Scientist: The target is an ankyrin repeat domain-containing protein from Rickettsia, perhaps just one domain of it, and the binder is a nanobody. Residues are numbered straight along each chain, not by an antibody scheme.
Target sequence: MFEKLIEAIKAENTAEAQKLIAQMDTNELSKVNNDGDTTLSLAVLYRLEKVCELLIPRMSEQAINHIDNQWQHSFKYS
Starting nanobody: QVQLVESGGGLVQAGGSLRLSCAASRRGSVIIREAWFRQAPGKEREFVAKINAGGSTTTYGDSVKGRFTISRDKGKNTVYLQMDSLKPEDTAVYYCAARVIDFGSRVAGIGSYWGQGTQVTVSS

The predicted pose of the binder on its target:
């Protein structure tokens, strides 16, 4: 289902993405593909705000940090 | 765009408890995580606690572990800080902060938003 979700995101098919997310567990939602993409990083790239809202609460801390690190700034507590 | 409004601060005696709230409103953005920081007069801002968007992962500063608990309401845009066993050293302005994906520009960006703060004063 990870690969199907990636395809739905790249196609900007928000309805299919939402349906797939509802069927997936945290481990599947938090996968990183061979290119370094995650479900969240691609949803951000394609500007799918609703998909991001659905993903973020379901994802591991590591997967969330992956996105934040890609944008190169500072996690400092300030 | 995110706006964060803290409430629940006040004066309390040592050993007492307070519960702070942070109400978030947002437009064109998604919150990744929320946190509490505090700043006492003449001191640097100090990390207190953070919580992921799902509520399942929390982290605490060493000075508050075991006494403070961060939580969020499911389905609401509100994060709480329960402060127990308060000490005079906990006296500070407490700030809510959010790390956010902002879709308000042509290129999505990540940034931080801060509330205005709420004063907590712990008397002996």
């Amino acid at each position: 289902m990870f690969e199907k979700l990636i395809e739905a995101i790249k196609a900007e098919n928000t309805a299919e993405a939402q349906k797939l997310i509802a069927q997936m567990d945290t481990n599947e939602l938090s996968k990183v593909n061979n290119d370094g993409d995650t479900t969240l990083s691609l949803a951000v790239l394609y500007r799918l705000e609703k998909v991001c809202e659905l993903l973020i609460p379901r994802m591991s801390e590591q997967a969330i940090n992956h996105i934040d690190n890609q944008w190169q700034h500072s996690f400092k507590y300030s | 765009q995110v706006q964060l409004v803290e409430s629940g601060g006040g004066l309390v005696q040592a050993g007492g408890s307070l519960r702070l709230s942070c109400a978030a409103s947002r437009r064109g953005s998604v919150i990744i995580r929320e946190a509490w920081f505090r700043q006492a007069p003449g001191k640097e801002r100090e990390f207190v606690a953070k919580i992921n968007a799902g509520g399942s992962t929390t982290t605490y500063g060493d000075s508050v572990k075991g006494r403070f608990t961060i939580s969020r309401d499911k389905g609401k845009n509100t994060v709480y800080l329960q402060m127990d066993s308060l000490k005079p050293e906990d006296t500070a302005v407490y700030y809510c902060a959010a790390r956010v994906i902002d879709f308000g520009s042509r290129v999505a960006g990540i940034g931080s938003y801060w509330g205005q703060g709420t004063q907590v004063t712990v008397s002996s």
How does the starting design sit?

Colleague: Everything I describe, poses and rankings alike, is computed, and nothing has been measured. In the model, the first and third binding loops (CDR1 and CDR3) do most of the work on a largely helical face of the target. Binder Arg26, Arg33 and Arg99 form salt bridges with the target's acids: Arg26 with Glu53, Arg33 with Glu61 and Asp68, Arg99 with Asp68. Between them lie greasy contacts: binder Val30 on Cys52 and Ile56, Ile32 on Ile64, Ile101 on Val44, Ile110 on Ile67 and Trp71. Phe103 packs on Arg47, Glu49 and Cys52.

Scientist: The first round changes CDR2, threonine 57 to aspartate. What happens?

Colleague: The edit is predicted to be neutral, so the working design stays as it is. Thr57 only grazes the target's Glu61. Aspartate puts a negative charge near that negative residue, which offers no obvious attraction, but the contact is slight to begin with.

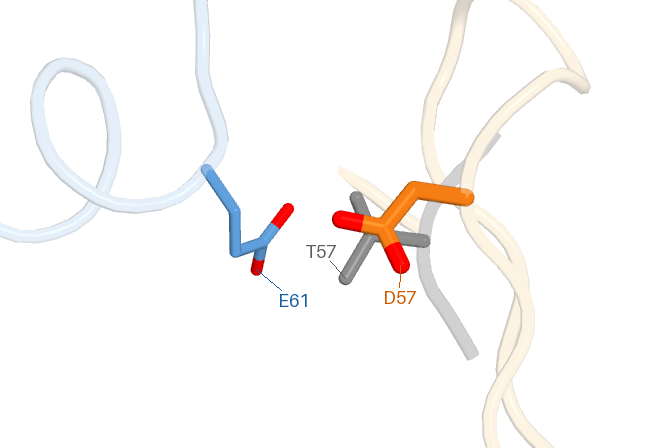
Binder threonine 57 to aspartate, with the old side chain in gray, the new one in orange and the target's Glu61 in blue. The close-ups each come from a single predicted structure, whose polar contacts are dashed; the text goes by what most predictions agree on, which may be fewer bonds.

Scientist: Next, in CDR1, arginine 26 to lysine?

Colleague: Predicted affinity is about unchanged, and the edit isn't carried forward. Arg26 holds the target's Glu53 through a salt bridge, and Lys26 does the same. The likely reason is simple: both side chains are positive.

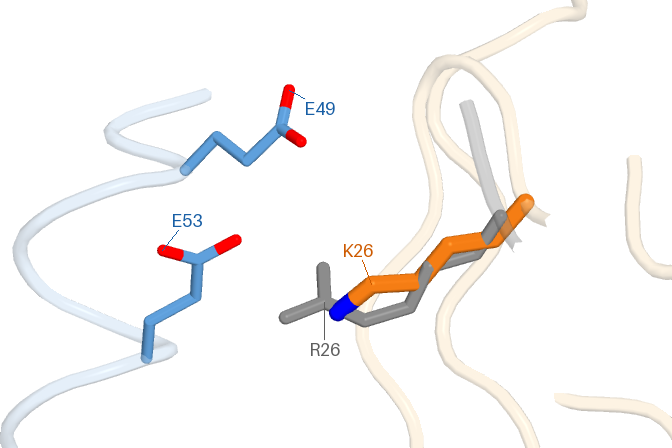
Binder arginine 26 to lysine, shown with target residues Glu49 and Glu53.

Scientist: Now two edits in CDR3: arginine 99 to histidine and isoleucine 101 to glycine.

Colleague: The pair ranks lower, and the working design stands. The model gives no reliable pose for it, so only the old contacts can guide us: Arg99's salt bridge with target Asp68 and Ile101's packing on Val44. Histidine is a weaker positive charge and glycine has no side chain to pack, so both contacts probably suffer. Which matters more can't be told.

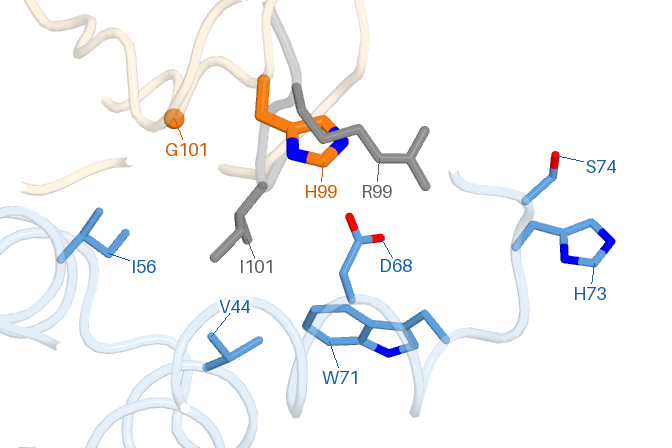
Binder arginine 99 to histidine and isoleucine 101 to glycine, laid onto the earlier design's pose, with target residues Val44, Ile56, Asp68, Trp71, His73 and Ser74.

Scientist: This round has three: isoleucine 31 to phenylalanine in CDR1, and serine 105 to aspartate and arginine 106 to tyrosine in CDR3.

Colleague: Together they come out level with the working design, which is kept. Residue 106 bonds to target Arg47 through its own backbone, and that hydrogen bond survives the change to tyrosine. Phe31 and Asp105 touch the target as lightly as their predecessors did. Elsewhere, Asn52 gains a hydrogen bond to Glu61 and Ala108 packs on Val44, while Arg26 loses its salt bridge and Val30 some packing. Those shifts may offset one another.

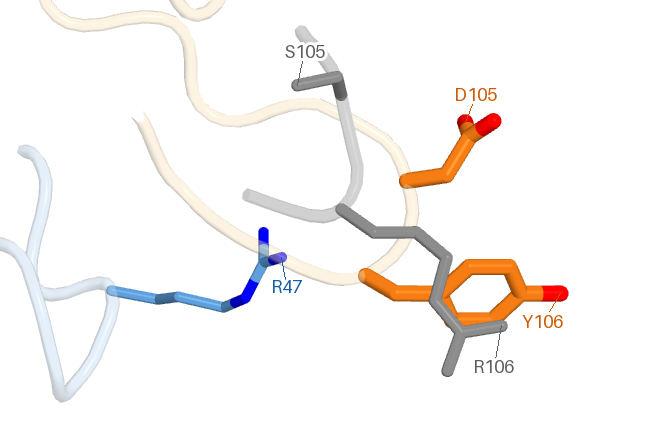
Binder arginine 106 to tyrosine and serine 105 to aspartate, beside the target's Arg47.

Scientist: And glycine 28 to aspartate in CDR1 with phenylalanine 103 to isoleucine in CDR3?

Colleague: Predicted to be neutral as a pair, so neither is adopted. Ile103 keeps the backbone hydrogen bond to target Arg47 and packs on Val44 and Glu49, giving up Phe103's contact with Cys52. A smaller greasy side chain seems able to serve there. Asp28 sits near Glu49, a like charge, though Arg26 now forms a salt bridge with that same glutamate.

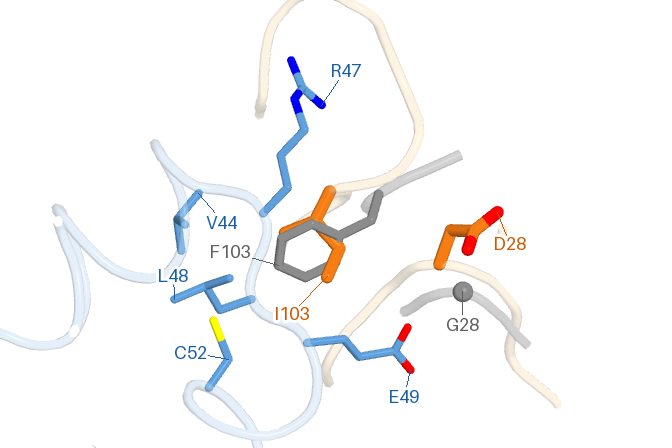
Binder phenylalanine 103 to isoleucine and glycine 28 to aspartate, near target residues Val44, Arg47, Leu48, Glu49 and Cys52.

Scientist: What about arginine 26 to leucine, glycine 28 to aspartate and isoleucine 101 to arginine, all at once?

Colleague: Predicted affinity falls far below that of the working design, which stays. No trustworthy pose emerges. Leucine can't replace Arg26's salt bridge with target Glu53, and a charged Arg101 is a poor match for greasy Val44. Those are plausible causes, but the round doesn't separate them.

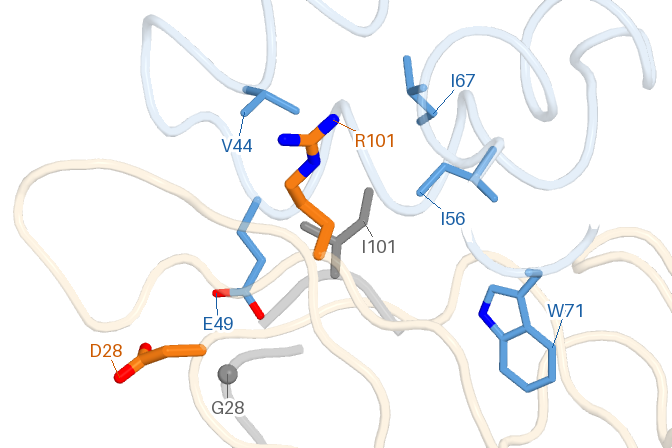
Binder isoleucine 101 to arginine and glycine 28 to aspartate, with target residues Val44, Glu49, Ile56, Ile67 and Trp71.

Scientist: Then isoleucine 32 to leucine in CDR1, with isoleucine 101 to leucine and serine 105 to glycine in CDR3.

Colleague: The trio is superior by the score, and all three edits join the working design. Leu32 packs on target Ile56 as well as Ile64, and Leu101 reaches Cys52 as well as Val44. Gly105 gains a backbone hydrogen bond to Arg47. Leucine's different shape may suit these greasy spots better, but credit belongs to the three together.

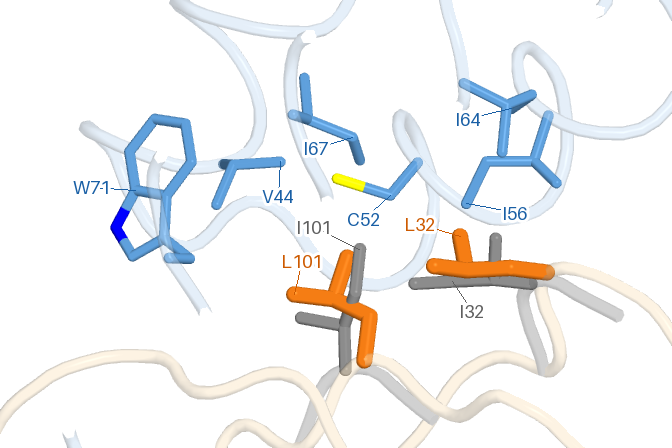
Binder isoleucine 101 to leucine and isoleucine 32 to leucine, with target residues Val44, Cys52, Ile56, Ile64, Ile67 and Trp71.

Scientist: On that new design, serine 29 to asparagine in CDR1?

Colleague: This one ranks lower, and serine stays. The contacts don't explain why: the residue's backbone still bonds to target Glu49, and Phe103 even picks up packing on Val44. Since this is a lone edit, though, the predicted loss does belong to it.

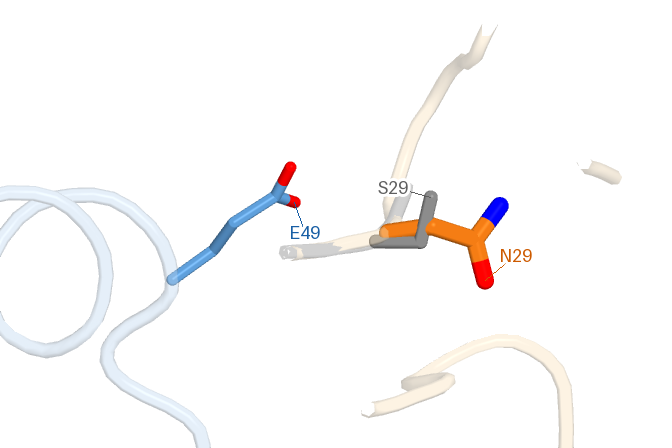
Binder serine 29 to asparagine, beside the target's Glu49.

Scientist: Back in CDR3, arginine 99 to tyrosine plus glycine 109 to isoleucine?

Colleague: Predicted to be strongly deleterious, so both are dropped. Tyr99 turns to target Ser74 and Phe75, and the salt bridge with Asp68 is gone. Uncharged tyrosine can't restore it, which probably hurts. Ile109 finds no lasting contact, and Ala53 and Leu101 each lose some packing.

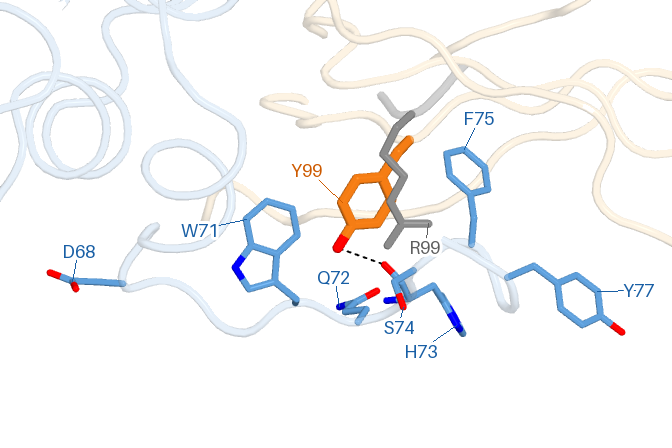
Binder arginine 99 to tyrosine, with target residues Asp68, Trp71, Gln72, His73, Ser74, Phe75 and Tyr77.

Scientist: How do arginine 33 to leucine, alanine 53 to glutamate and glycine 109 to serine fare?

Colleague: Much lower in predicted affinity; the working design is unchanged. The model settles on no clear pose. Beforehand, Arg33 forms a salt bridge with target Asp68, and small Ala53 packs on Ile56 and Pro57. Leucine removes the positive charge and glutamate brings a negative one to a greasy spot, so either could be costly.

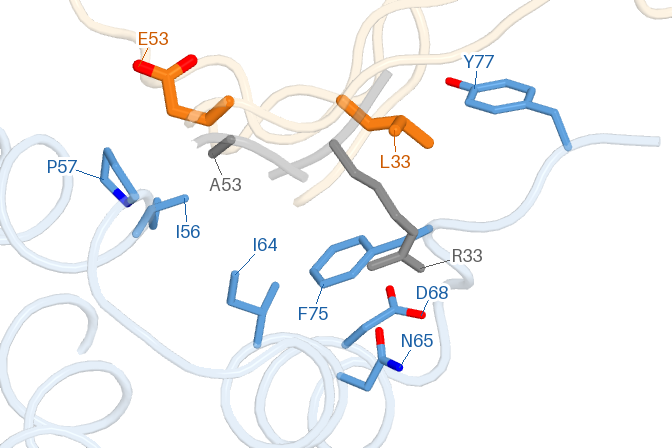
Binder arginine 33 to leucine and alanine 53 to glutamate, with target residues Ile56, Pro57, Ile64, Asn65, Asp68, Phe75 and Tyr77.

Scientist: A single edit now, alanine 108 to proline in CDR3.

Colleague: Predicted affinity increases, and proline is carried forward. Ala108 only brushes the target, whereas Pro108 packs on Val44 and Trp71. The larger nonpolar side chain likely fills more of that greasy surface, and with no other change in the round, the gain is its own.

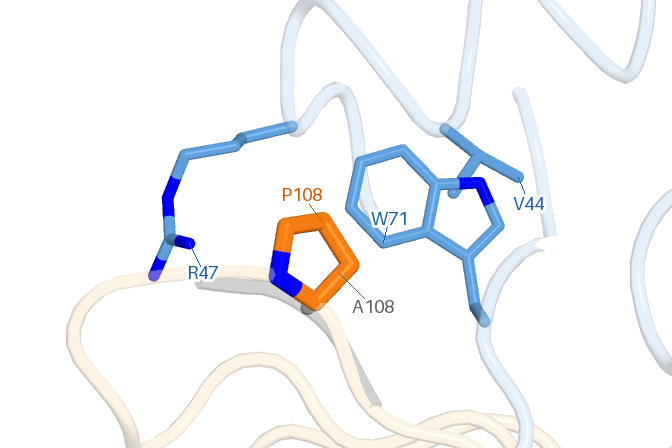
Binder alanine 108 to proline, with target residues Val44, Arg47 and Trp71.

Scientist: With proline in place, arginine 33 to isoleucine, phenylalanine 103 to lysine and glycine 109 to tryptophan?

Colleague: The set is far inferior by the score and is set aside. Again there is no dependable pose. Arg33 had been bridging target Glu61 and Asp68, which isoleucine can't do. Lys103 would also bring a positive charge close to Arg47, so the blame can't be assigned to one edit.

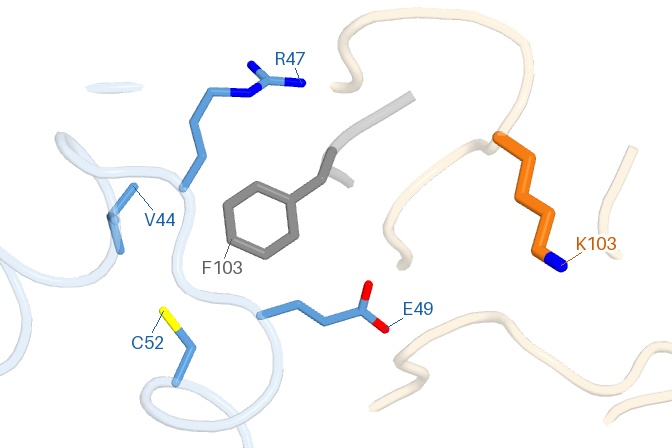
Binder phenylalanine 103 to lysine, laid onto the earlier design's pose, with target residues Val44, Arg47, Glu49 and Cys52.

Scientist: A gentler swap at 33, then: arginine 33 to lysine, with serine 29 to isoleucine and glycine 105 to tyrosine.

Colleague: The combination ranks far lower, and the working design holds. Lys33 keeps a hydrogen bond to target Asn65 but loses both salt bridges, to Glu61 and Asp68. Ile29 loses its backbone bond to Glu49, while Tyr105 keeps its own to Arg47. Arg26's salt bridge and Pro108's packing on Trp71 go too. Positive charge alone may not be enough at 33, though the other edits cloud that.

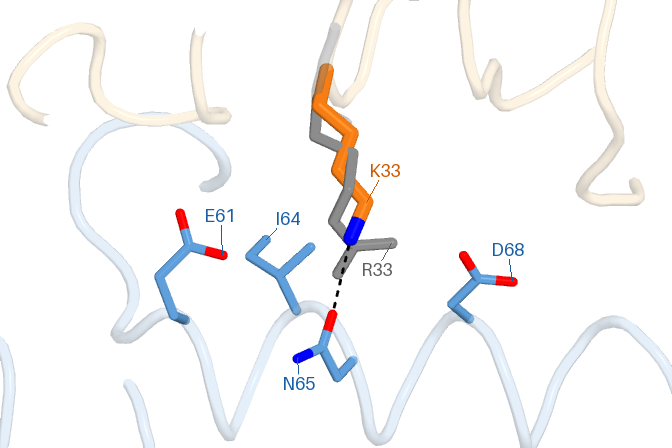
Binder arginine 33 to lysine, with target residues Glu61, Ile64, Asn65 and Asp68.

Scientist: The same lysine at 33 returns, now with serine 29 to alanine and serine 112 to aspartate.

Colleague: Another large predicted drop, and nothing is kept. The pose is too uncertain to read. Ser112 has no steady contact with the target beforehand, so the loss more likely lies with positions 29 and 33. Both also change in the previous round, so the two can't be told apart.

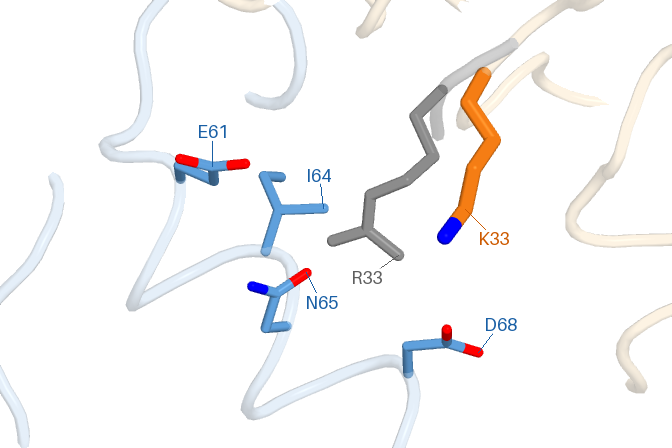
Binder arginine 33 to lysine in this second combination, with target residues Glu61, Ile64, Asn65 and Asp68.

Scientist: Next, glycine 28 to arginine in CDR1 and isoleucine 110 to valine in CDR3.

Colleague: The pair ranks higher, and both edits enter the working design. Arg28 forms a salt bridge with target Glu49, despite having Arg47 close by. Val110 still packs on Asp68 and Trp71 but gives up Ile67 and a backbone bond to His73. The new charge pairing is the likelier source of the gain, though the edits aren't tested apart.

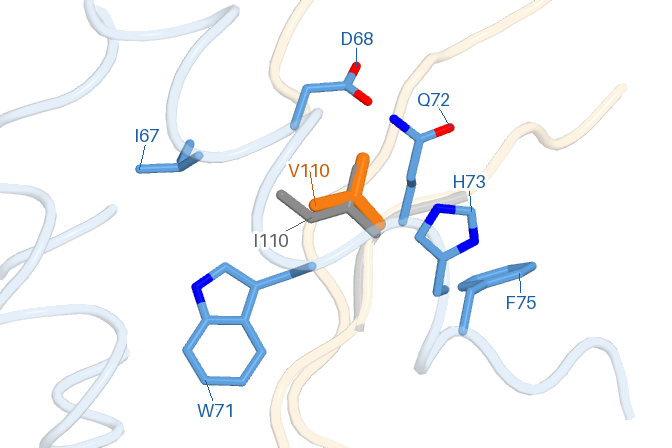
Binder isoleucine 110 to valine, with target residues Ile67, Asp68, Trp71, Gln72, His73 and Phe75.

Scientist: From there, aspartate 102 to valine, valine 110 to aspartate and tyrosine 113 to arginine?

Colleague: Predicted to be heavily deleterious, so the working design stays. The whole pose shifts. Asp110 lands near target Asp68, where like charges should repel, and the packing on Trp71 is lost. Arg113 no longer holds Phe75 as Tyr113 did, and Arg28 loses its salt bridge. No single edit can be blamed.

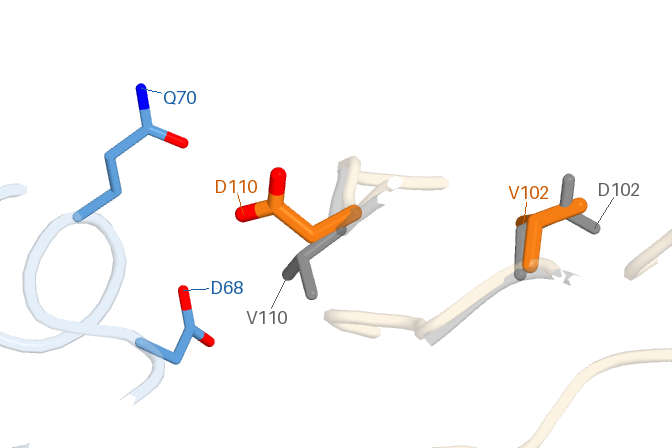
Binder valine 110 to aspartate and aspartate 102 to valine, the old binder laid onto the new pose, with target residues Asp68 and Gln70.

Scientist: And leucine 101 to arginine with glycine 109 to serine?

Colleague: Predicted affinity is far lower, and neither edit is kept. The model offers no firm pose. Leu101 packs on target Val44 and Cys52, and a charged arginine probably fits that greasy contact badly. Serine at 109 may contribute as well.

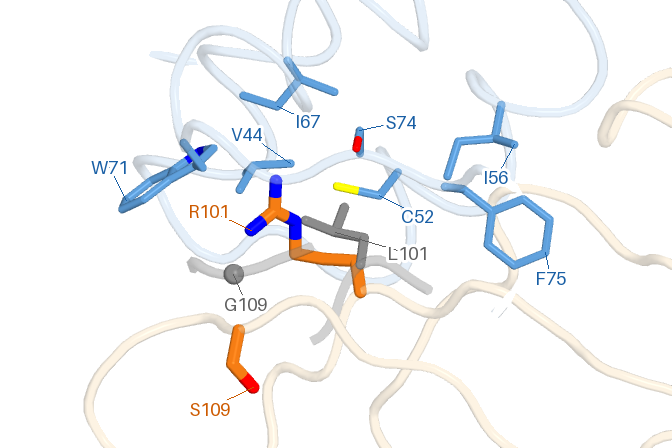
Binder leucine 101 to arginine and glycine 109 to serine, with target residues Val44, Cys52, Ile56, Ile67, Trp71, Ser74 and Phe75.

Scientist: So which design ends up on top?

Colleague: The one holding Arg28, Leu32, Leu101, Gly105, Pro108 and Val110. It ranks far higher than the start, and its modelled interface is confident.
Best design: QVQLVESGGGLVQAGGSLRLSCAASRRRSVILREAWFRQAPGKEREFVAKINAGGSTTTYGDSVKGRFTISRDKGKNTVYLQMDSLKPEDTAVYYCAARVLDFGGRVPGVGSYWGQGTQVTVSS

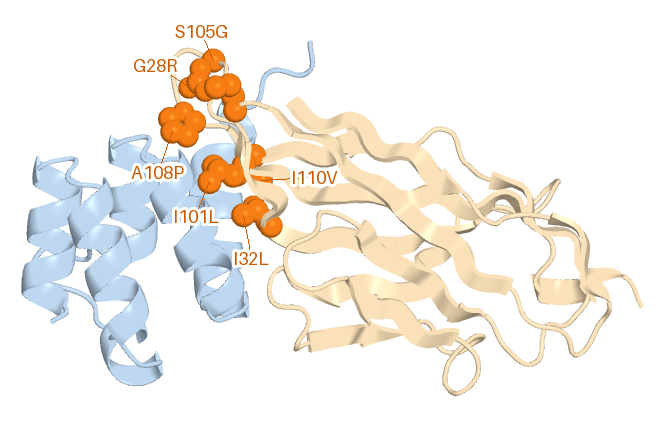
The whole complex, target in pale blue and binder in pale orange, with side chains that differ from the start as orange spheres.

Scientist: What does this target want from a binder?

Colleague: The predictions favor positive side chains facing its acids. Keep arginine at 33 and 99: every replacement there sits in a losing combination, even lysine at 33. At 26, lysine does as well as arginine. Arginine at 28 belongs to a winning pair, while aspartate there is at best neutral in company.

Between the charges, the target favors greasy side chains. Leucine at 32 and 101 comes with a gain, whereas glycine or arginine at 101 appears only in losing sets. Proline at 108 is the clearest gain, because it is tested alone. Valine serves at 110, where aspartate belongs to a failed set. At 103, phenylalanine or isoleucine looks acceptable, and lysine looks risky.

Keep serine at 29: asparagine alone lowers the ranking, for reasons the contacts don't show. Glycine at 109 is also best left alone, since every round that changes it loses badly, though never by itself. Above all, avoid removing the arginines that meet Glu61 and Asp68, placing negative charge beside the target's acids, or putting charge where the binder packs on Val44, Cys52 and Trp71.